Minibinder variants against a small secreted protein from Dothideomycetes

Target sequence: MHVSTFAIAVGLLSTTTSAASSYLRATALVTNAQNHSQLECWQFTTPLNISAAAGTSGAATFAFPASTESIYTLIPGRFNGGTHNAPAPQLVVFLSGLAHITLPVPVHGNSSLDEAWVLGGADGLVIAADTLGSGHITTYPLDEPTASLQIPFASVDEMPAHEVVGNGPCRFSSGDAQVVMGGGYQ

Starting binder sequence: MNWKEEFKKLSPEDRKEAIEVFEFFKKKFKKNKLSKDVLDSIFLFIIEAIQDGSPSLIDFIKN

Predicted complex (target, then binder):
């Protein structure tokens, strides 16, 4: 499916709307071959699609094959989540607040590749798939709560296809050159 | 973490942007009394986002 259908906007606008496809990137926690959690930046190989659905027509979308059960968690201010593993391969969507992810066993010598800051909101989407091994640590340094939504994939086989485009976290979950965020760009 | 080396790698325009985003972040969360170590780590994260050419969070924070 090509965004080039907007390129039909006839010489005046076609070049601006038919630019390269946009891709979703997300920071991912995975268990490496040494059985330790590590941070990676994933780019999903399916490009963002232009919605035809009522209410979101024209917006860029990406479909996740999530399970039917999700958990809303209101994490108190100044909270130390401790060391833990993902309970299942899952989306973690930080709706508000600020999370700091670190690794109890650093993979890159305690460099910036071994930690992530996640600001709640548009870039608050993380993949947590480190279901075994040494795990990761989350801390929440704000006084206000951090709200999150945990959405397991239906199975490990239903995690969307991706490439690892970087060691360590994505820094603001963006596509190749530009990110088109549906309805949020202002 | 030491942001100073990475900051020096930025162009003058990018240094100005990094400072503006960081000042906006500090204003947004001024009541939180974040420690120096936390603030330094966040500033490094901002600098690295600018180096990577990933402006979406930067634009989002400003808007």

All structures and binding outcomes here were computed predictions, not measurements.

1. The first variant made three replacements in the binder: K to E at position 33 and S to E at position 54, both in loops, and L to M at position 57 in helix 4. The old residues had no assignable contacts, because the starting design could not be placed reliably on the target. Effect on affinity: none expected. The variant did adopt a pose, with E33 by target R78 and L142, E54 hydrogen-bonded to target N167 and R171, and M57 pairing backbones with target R25. These contacts did not amount to an advantage, and the starting design remained the current lead.

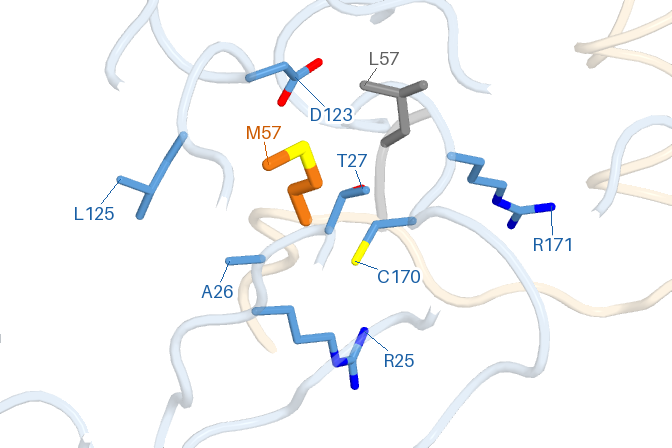
L to M at position 57 near target R25, A26, D123, L125 and C170, with the old binder overlaid on the new pose (old side chain gray, new one orange, target residues blue). Only one of the repeated predictions is pictured each time, with dashes for its possible hydrogen bonds; the text goes by what most predictions agree on, which may be fewer bonds.

2. The replacement was N to W at position 32, a loop site with no known partners. According to the prediction, this variant bound the target worse than the current lead. It could not be placed reliably either, so no contacts explained the loss.

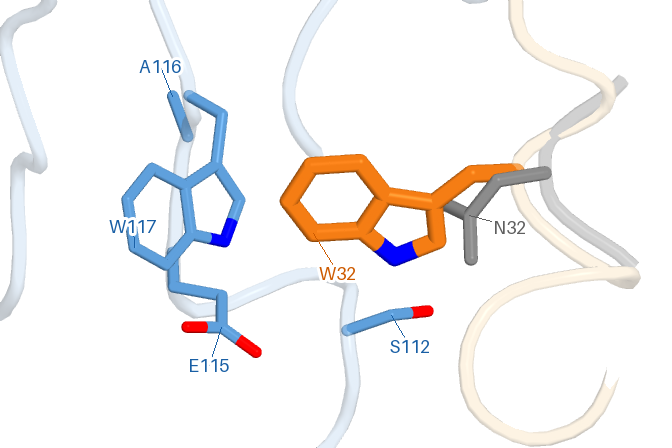
N to W at position 32, with the old binder overlaid on the new pose and target S112, E115, A116 and W117 drawn.

3. The same loop residue, still without defined contacts, was changed again: N to S at position 32. On this replacement, predicted binding improved. S32 lay against target L142 and hydrogen-bonded to E144 and the D143 backbone, while its own backbone bonded to target R78. A small hydroxyl side chain probably suited this acidic loop better than asparagine or bulky tryptophan. The variant became the current lead.

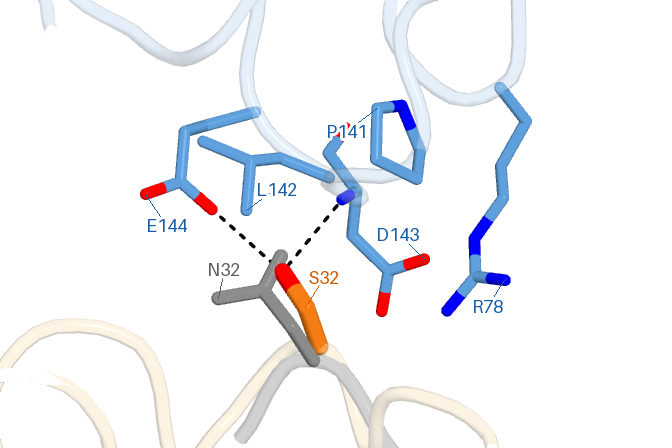
N to S at position 32 beside target R78, L142, D143 and E144.

4. Helix 3 received S to G at position 41 and I to F at position 42. Both old residues had touched target W117, and S41 had hydrogen-bonded to it and to target E115. The pair seemed to help modelled binding greatly. In a shifted pose, the G41 backbone bonded to W117 and F42 rested against it. Binder F25 moved from target L98 to L119 and F172, and binder V38 reached target P141. A smaller residue beside a larger aromatic one may have seated the helix better on this nonpolar patch, though neither was tested alone. Both were carried forward.

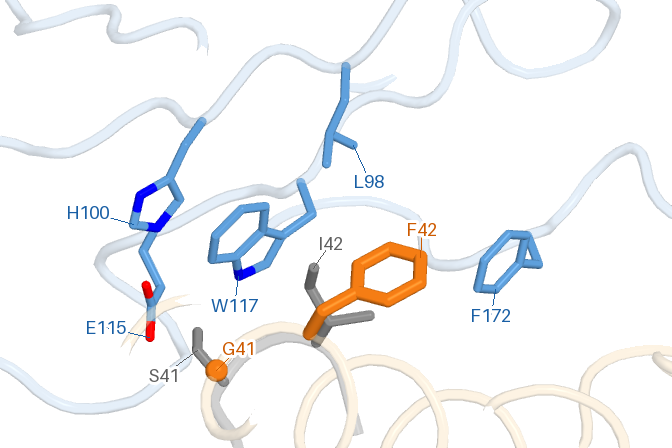
S to G at position 41 and I to F at position 42, with target L98, E115, W117 and F172.

5. This variant combined F to I at position 42 with F to T at position 60 in helix 4. F42 had contacted target W117, and F60 had lain against target D123, F172 and G175. The predicted outcome for engagement of the target was a loss. I42 touched target L98 and W117, but T60 only grazed D123, and binder F25 slipped from target L119 and F172 back to L98. Reduced aromatic surface was a likely cause, although the blame could not be divided between the sites.

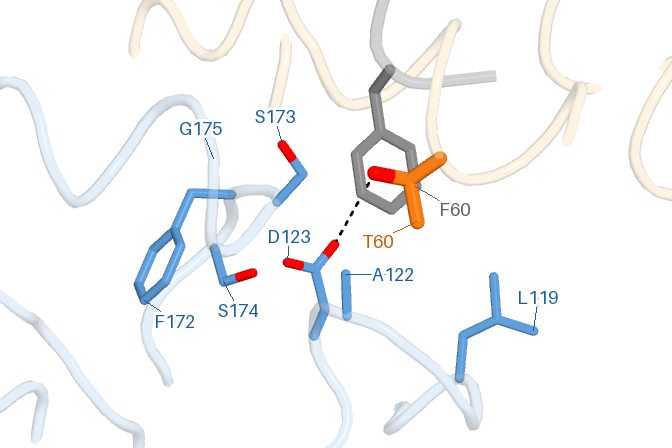
F to T at position 60 near target L119, D123, F172 and G175.

6. The replacement was E to S at position 23, a helix 2 residue with no persistent target contact. I'd call it neutral for predicted binding. S23 made no lasting contact either, which probably explained why removing the charge mattered so little. The current lead kept E23.

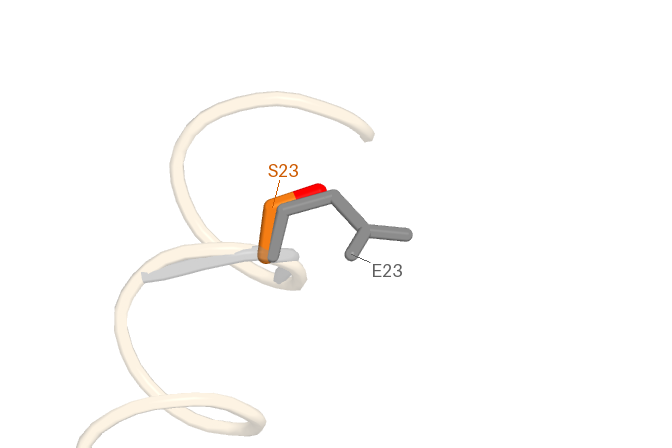
E to S at position 23, with the old binder overlaid on the new pose and no target residue near enough to draw.

7. Three replacements came together: V to A at position 21 in helix 2, F to H at position 45 in helix 3, and S to D at position 54 in a loop. V21 had no stable partner, F45 had touched target W117, R171 and F172, and S54 had hydrogen-bonded to the R171 backbone. Predicted effect on affinity: beneficial. A21 stayed off the interface, H45 kept W117 and R171, and D54 only brushed target Q178. As the pose shifted, binder S56 met target F172, the binder K33 backbone bonded to target D143, and binder F25 exchanged target F172 for L98. Histidine may have offered a ring for tryptophan while being polar enough to neighbour arginine, but its contribution was not isolated. This variant became the current lead.

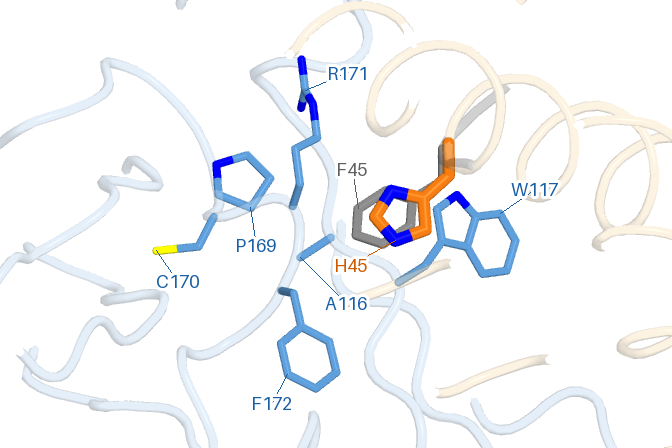
F to H at position 45 beside target W117, R171 and F172.

8. The replacement was L to F at position 57, where the helix 4 leucine had rested on target F172. According to the prediction, this variant bound far worse than the current lead. F57 touched target Q186 instead, and binder F60 also lost F172. The larger, more rigid side chain probably did not fit the space leucine had filled, disturbing its neighbour as well.

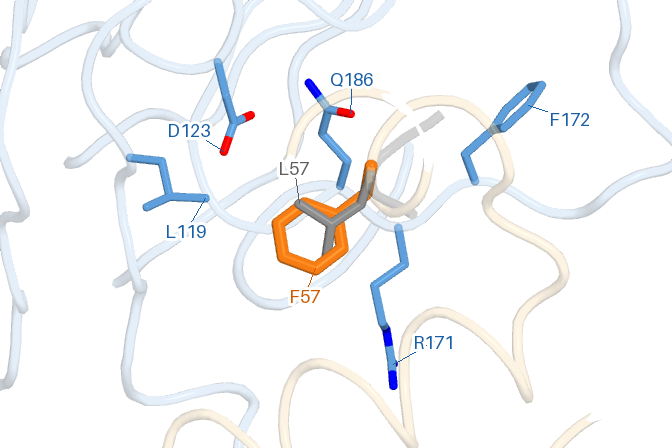
L to F at position 57, with target L119, F172 and Q186.

9. Next, F to T at position 60 was tried alone. In the current lead, F60 had spread across target L119, G121, A122, D123 and F172. Here, computed binding suffered. T60 hydrogen-bonded to D123 but gave up the rest of that surface. Binder D54 gained target F172, while binder L57 lost it and binder H45 lost target R171. The new polar bond apparently could not repay the loss of broad aromatic packing.

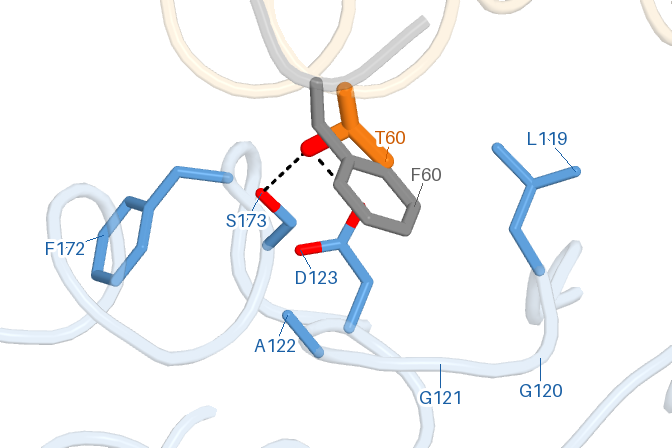
F to T at position 60 among target L119, G121, A122, D123 and F172.

10. This variant carried E to A at position 48 and A to R at position 49, both in helix 3, with L to V at position 57. E48 had formed a salt bridge with target R171 and a hydrogen bond with target S112, A49 had skimmed R171, and L57 had touched target F172. The modelled outcome for engagement of the target was a loss. In a shifted pose, A48 still touched R171 without either polar interaction, R49 bonded to the R171 and F172 backbones, and V57 fell out of steady contact. The new bonds probably failed to offset the missing charge pair and looser helix 4 packing.

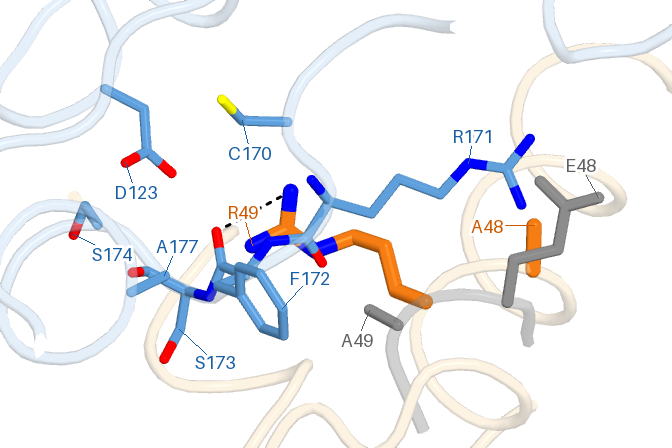
E to A at position 48 and A to R at position 49 near target C170, R171 and F172.

11. The replacements were K to E at position 31 in a loop, plus S to E at position 56 and I to W at position 61 in helix 4. K31 had lightly touched target D143 and E144, and I61 had grazed target L119. S56 had lain against target F172 and hydrogen-bonded to Q178. I'd call this combination a heavy loser for predicted binding. The pose moved, E56 and W61 held no steady contacts, and E31 only brushed D143. Losing the serine's interactions and placing an acid beside an acidic loop were both plausible causes, but they could not be separated.

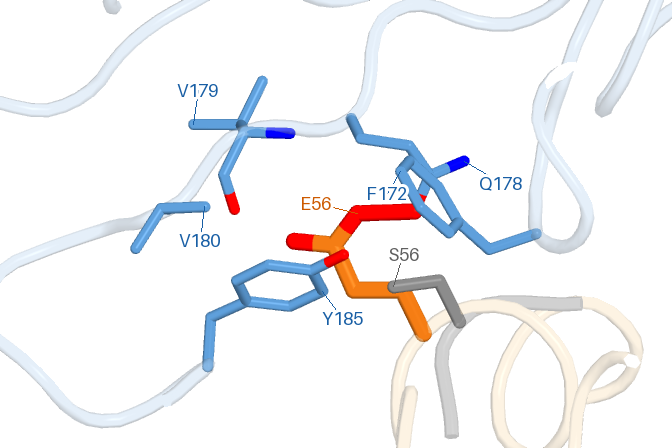
S to E at position 56, with target F172, Q178, V179 and Y185.

12. The replacement was F to I at position 60, whose ring had covered target L119, G121, A122, D123 and F172. Expected effect on affinity: detrimental. I60 retained only D123. Taken with the threonine variant, this suggested that hydrophobicity alone was insufficient and that the site favored the reach and flat face of phenylalanine.

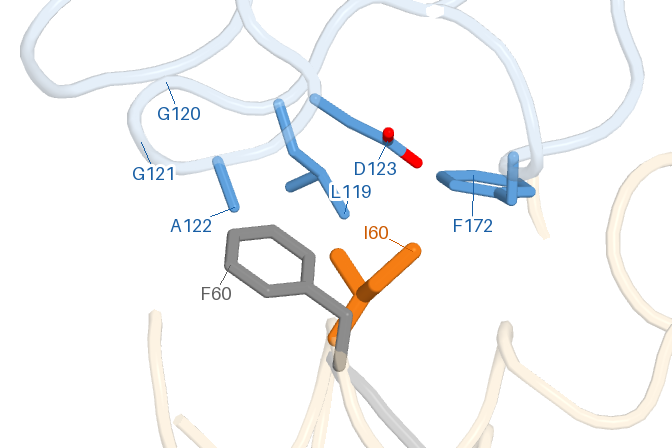
F to I at position 60 among target L119, G121, A122, D123 and F172.

13. This variant had A to E at position 49, where alanine had made only marginal contact with target R171. According to the prediction, it bound much worse than the current lead. E49 lay against R171 without forming a salt bridge, and binder H45 and E48 both lost their packing against that arginine. Despite its complementary charge, the longer side chain probably crowded better-placed neighbours.

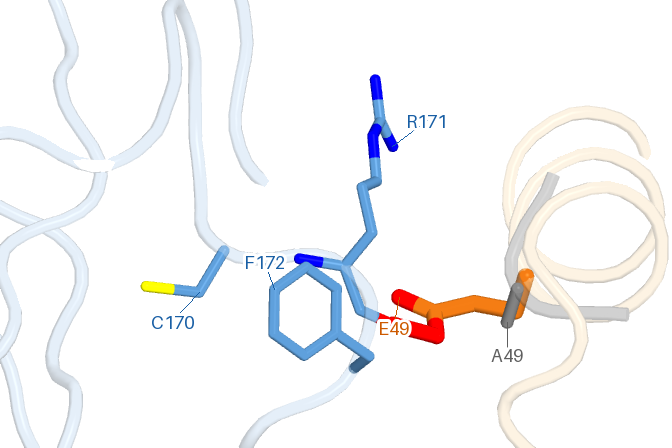
A to E at position 49 beside target C170, R171 and F172.

14. The replacement was E to K at position 48, where glutamate had paired with target R171 and hydrogen-bonded to target S112. With this change, predicted binding suffered badly. K48 still touched R171 but made neither polar interaction. Binder H45 also lost R171, and binder F60 lost target F172. Turning an attractive charge pair into a repulsive one was the likely reason.

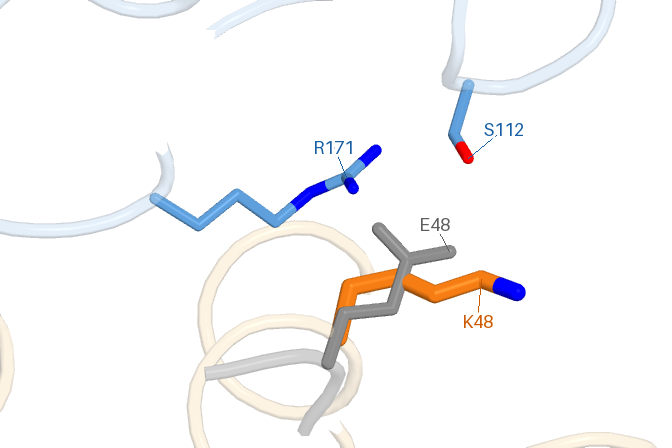
E to K at position 48, with target S112 and R171.

15. This variant joined F to G at position 42, E to K at position 48 and F to L at position 60. On the target, F42 had contacted W117 and L119, E48 had held S112 and R171, and F60 had covered the patch around A122 and F172. The combination seemed to hurt modelled binding severely. No reliable pose remained from which to read new contacts. Removing both aromatic rings while reversing the charge probably weakened too much of the interface at once.

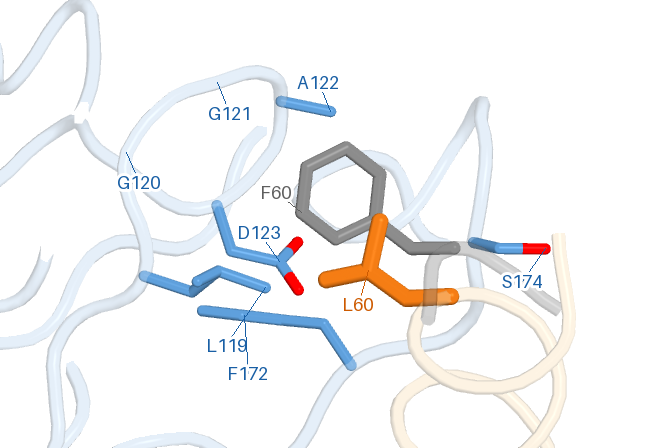
F to L at position 60, with target L119, A122, D123, F172 and S174.

16. The replacements were S to V at position 32, E to D at position 48 and F to L at position 60. S32 had touched target L142 and bonded to the D143 backbone, E48 had engaged target S112 and R171, and F60 had lain across target L119, F172 and nearby loop residues. The predicted outcome for engagement of the target was a large loss. The binder could no longer be placed with confidence. Valine lacks the hydroxyl, aspartate has a shorter reach and leucine has no ring, so any of these modest changes might have contributed.

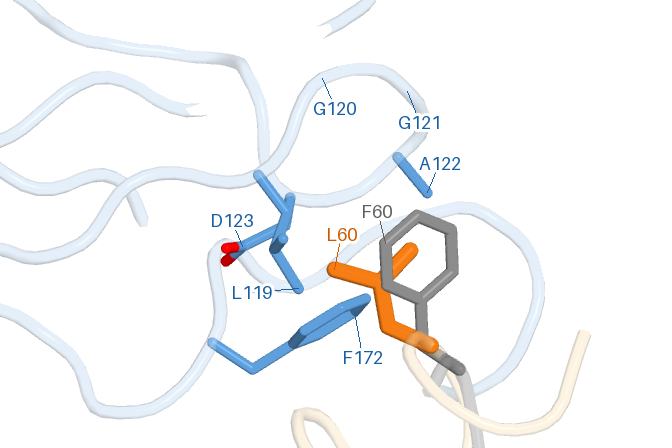
F to L at position 60, with the variant overlaid on the earlier design's pose near target L119, D123 and F172.

17. The replacement was K to R at position 31, where the loop lysine had only grazed target D143 and E144. I'd call it neutral for computed binding. R31 touched the same pair just as lightly, as might be expected when charge is preserved at the edge of an interface. The current lead kept K31.

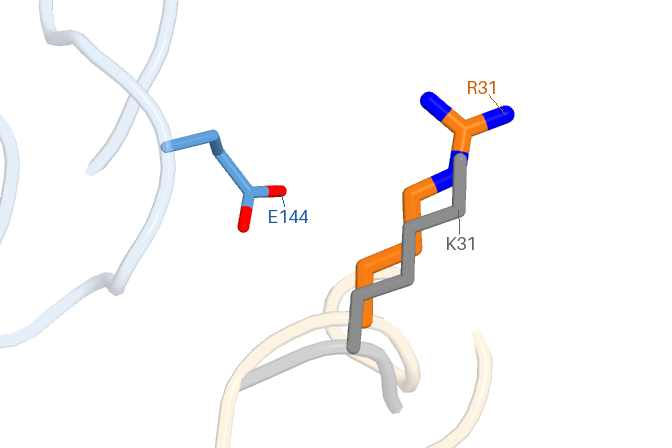
K to R at position 31 near target E144.

The best design overall was variant 7, which was predicted to bind far better than the start. It carried V to A at position 21, N to S at position 32, S to G at position 41, I to F at position 42, F to H at position 45 and S to D at position 54, and its interface was modelled with confidence.

Final binder sequence: MNWKEEFKKLSPEDRKEAIEAFEFFKKKFKKSKLSKDVLDGFFLHIIEAIQDGDPSLIDFIKN

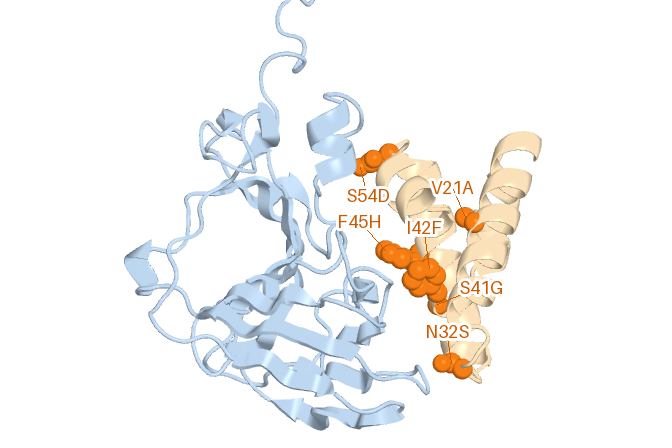
The whole final complex, with the target pale blue, the binder pale orange and the side chains that differ from the start as orange spheres.

The predictions favored a binder that covered target L98, W117, L119, P141 and L142 with nonpolar side chains, supplied here by F25, F29, L34, V38 and F42. Binder G41 with F42, and later H45 against target W117 and R171, belonged to favorable combinations, although none earned credit alone. Around target F172, the preferred binder residues were phenylalanine at 60 and leucine at 57, with S56 also hydrogen-bonding to target Q178.

Among polar contacts, the predictions favored a small hydrogen-bonding serine at binder position 32 for the target D143 backbone, and glutamate at 48, which joined binder D52 in salt bridges to target R171. Binder positions 23 and 31 tolerated the single replacements tried. The models argued against tryptophan at 32, a positive charge at 48, a long side chain such as glutamate in place of A49, phenylalanine at 57, and smaller, non-aromatic residues at 60.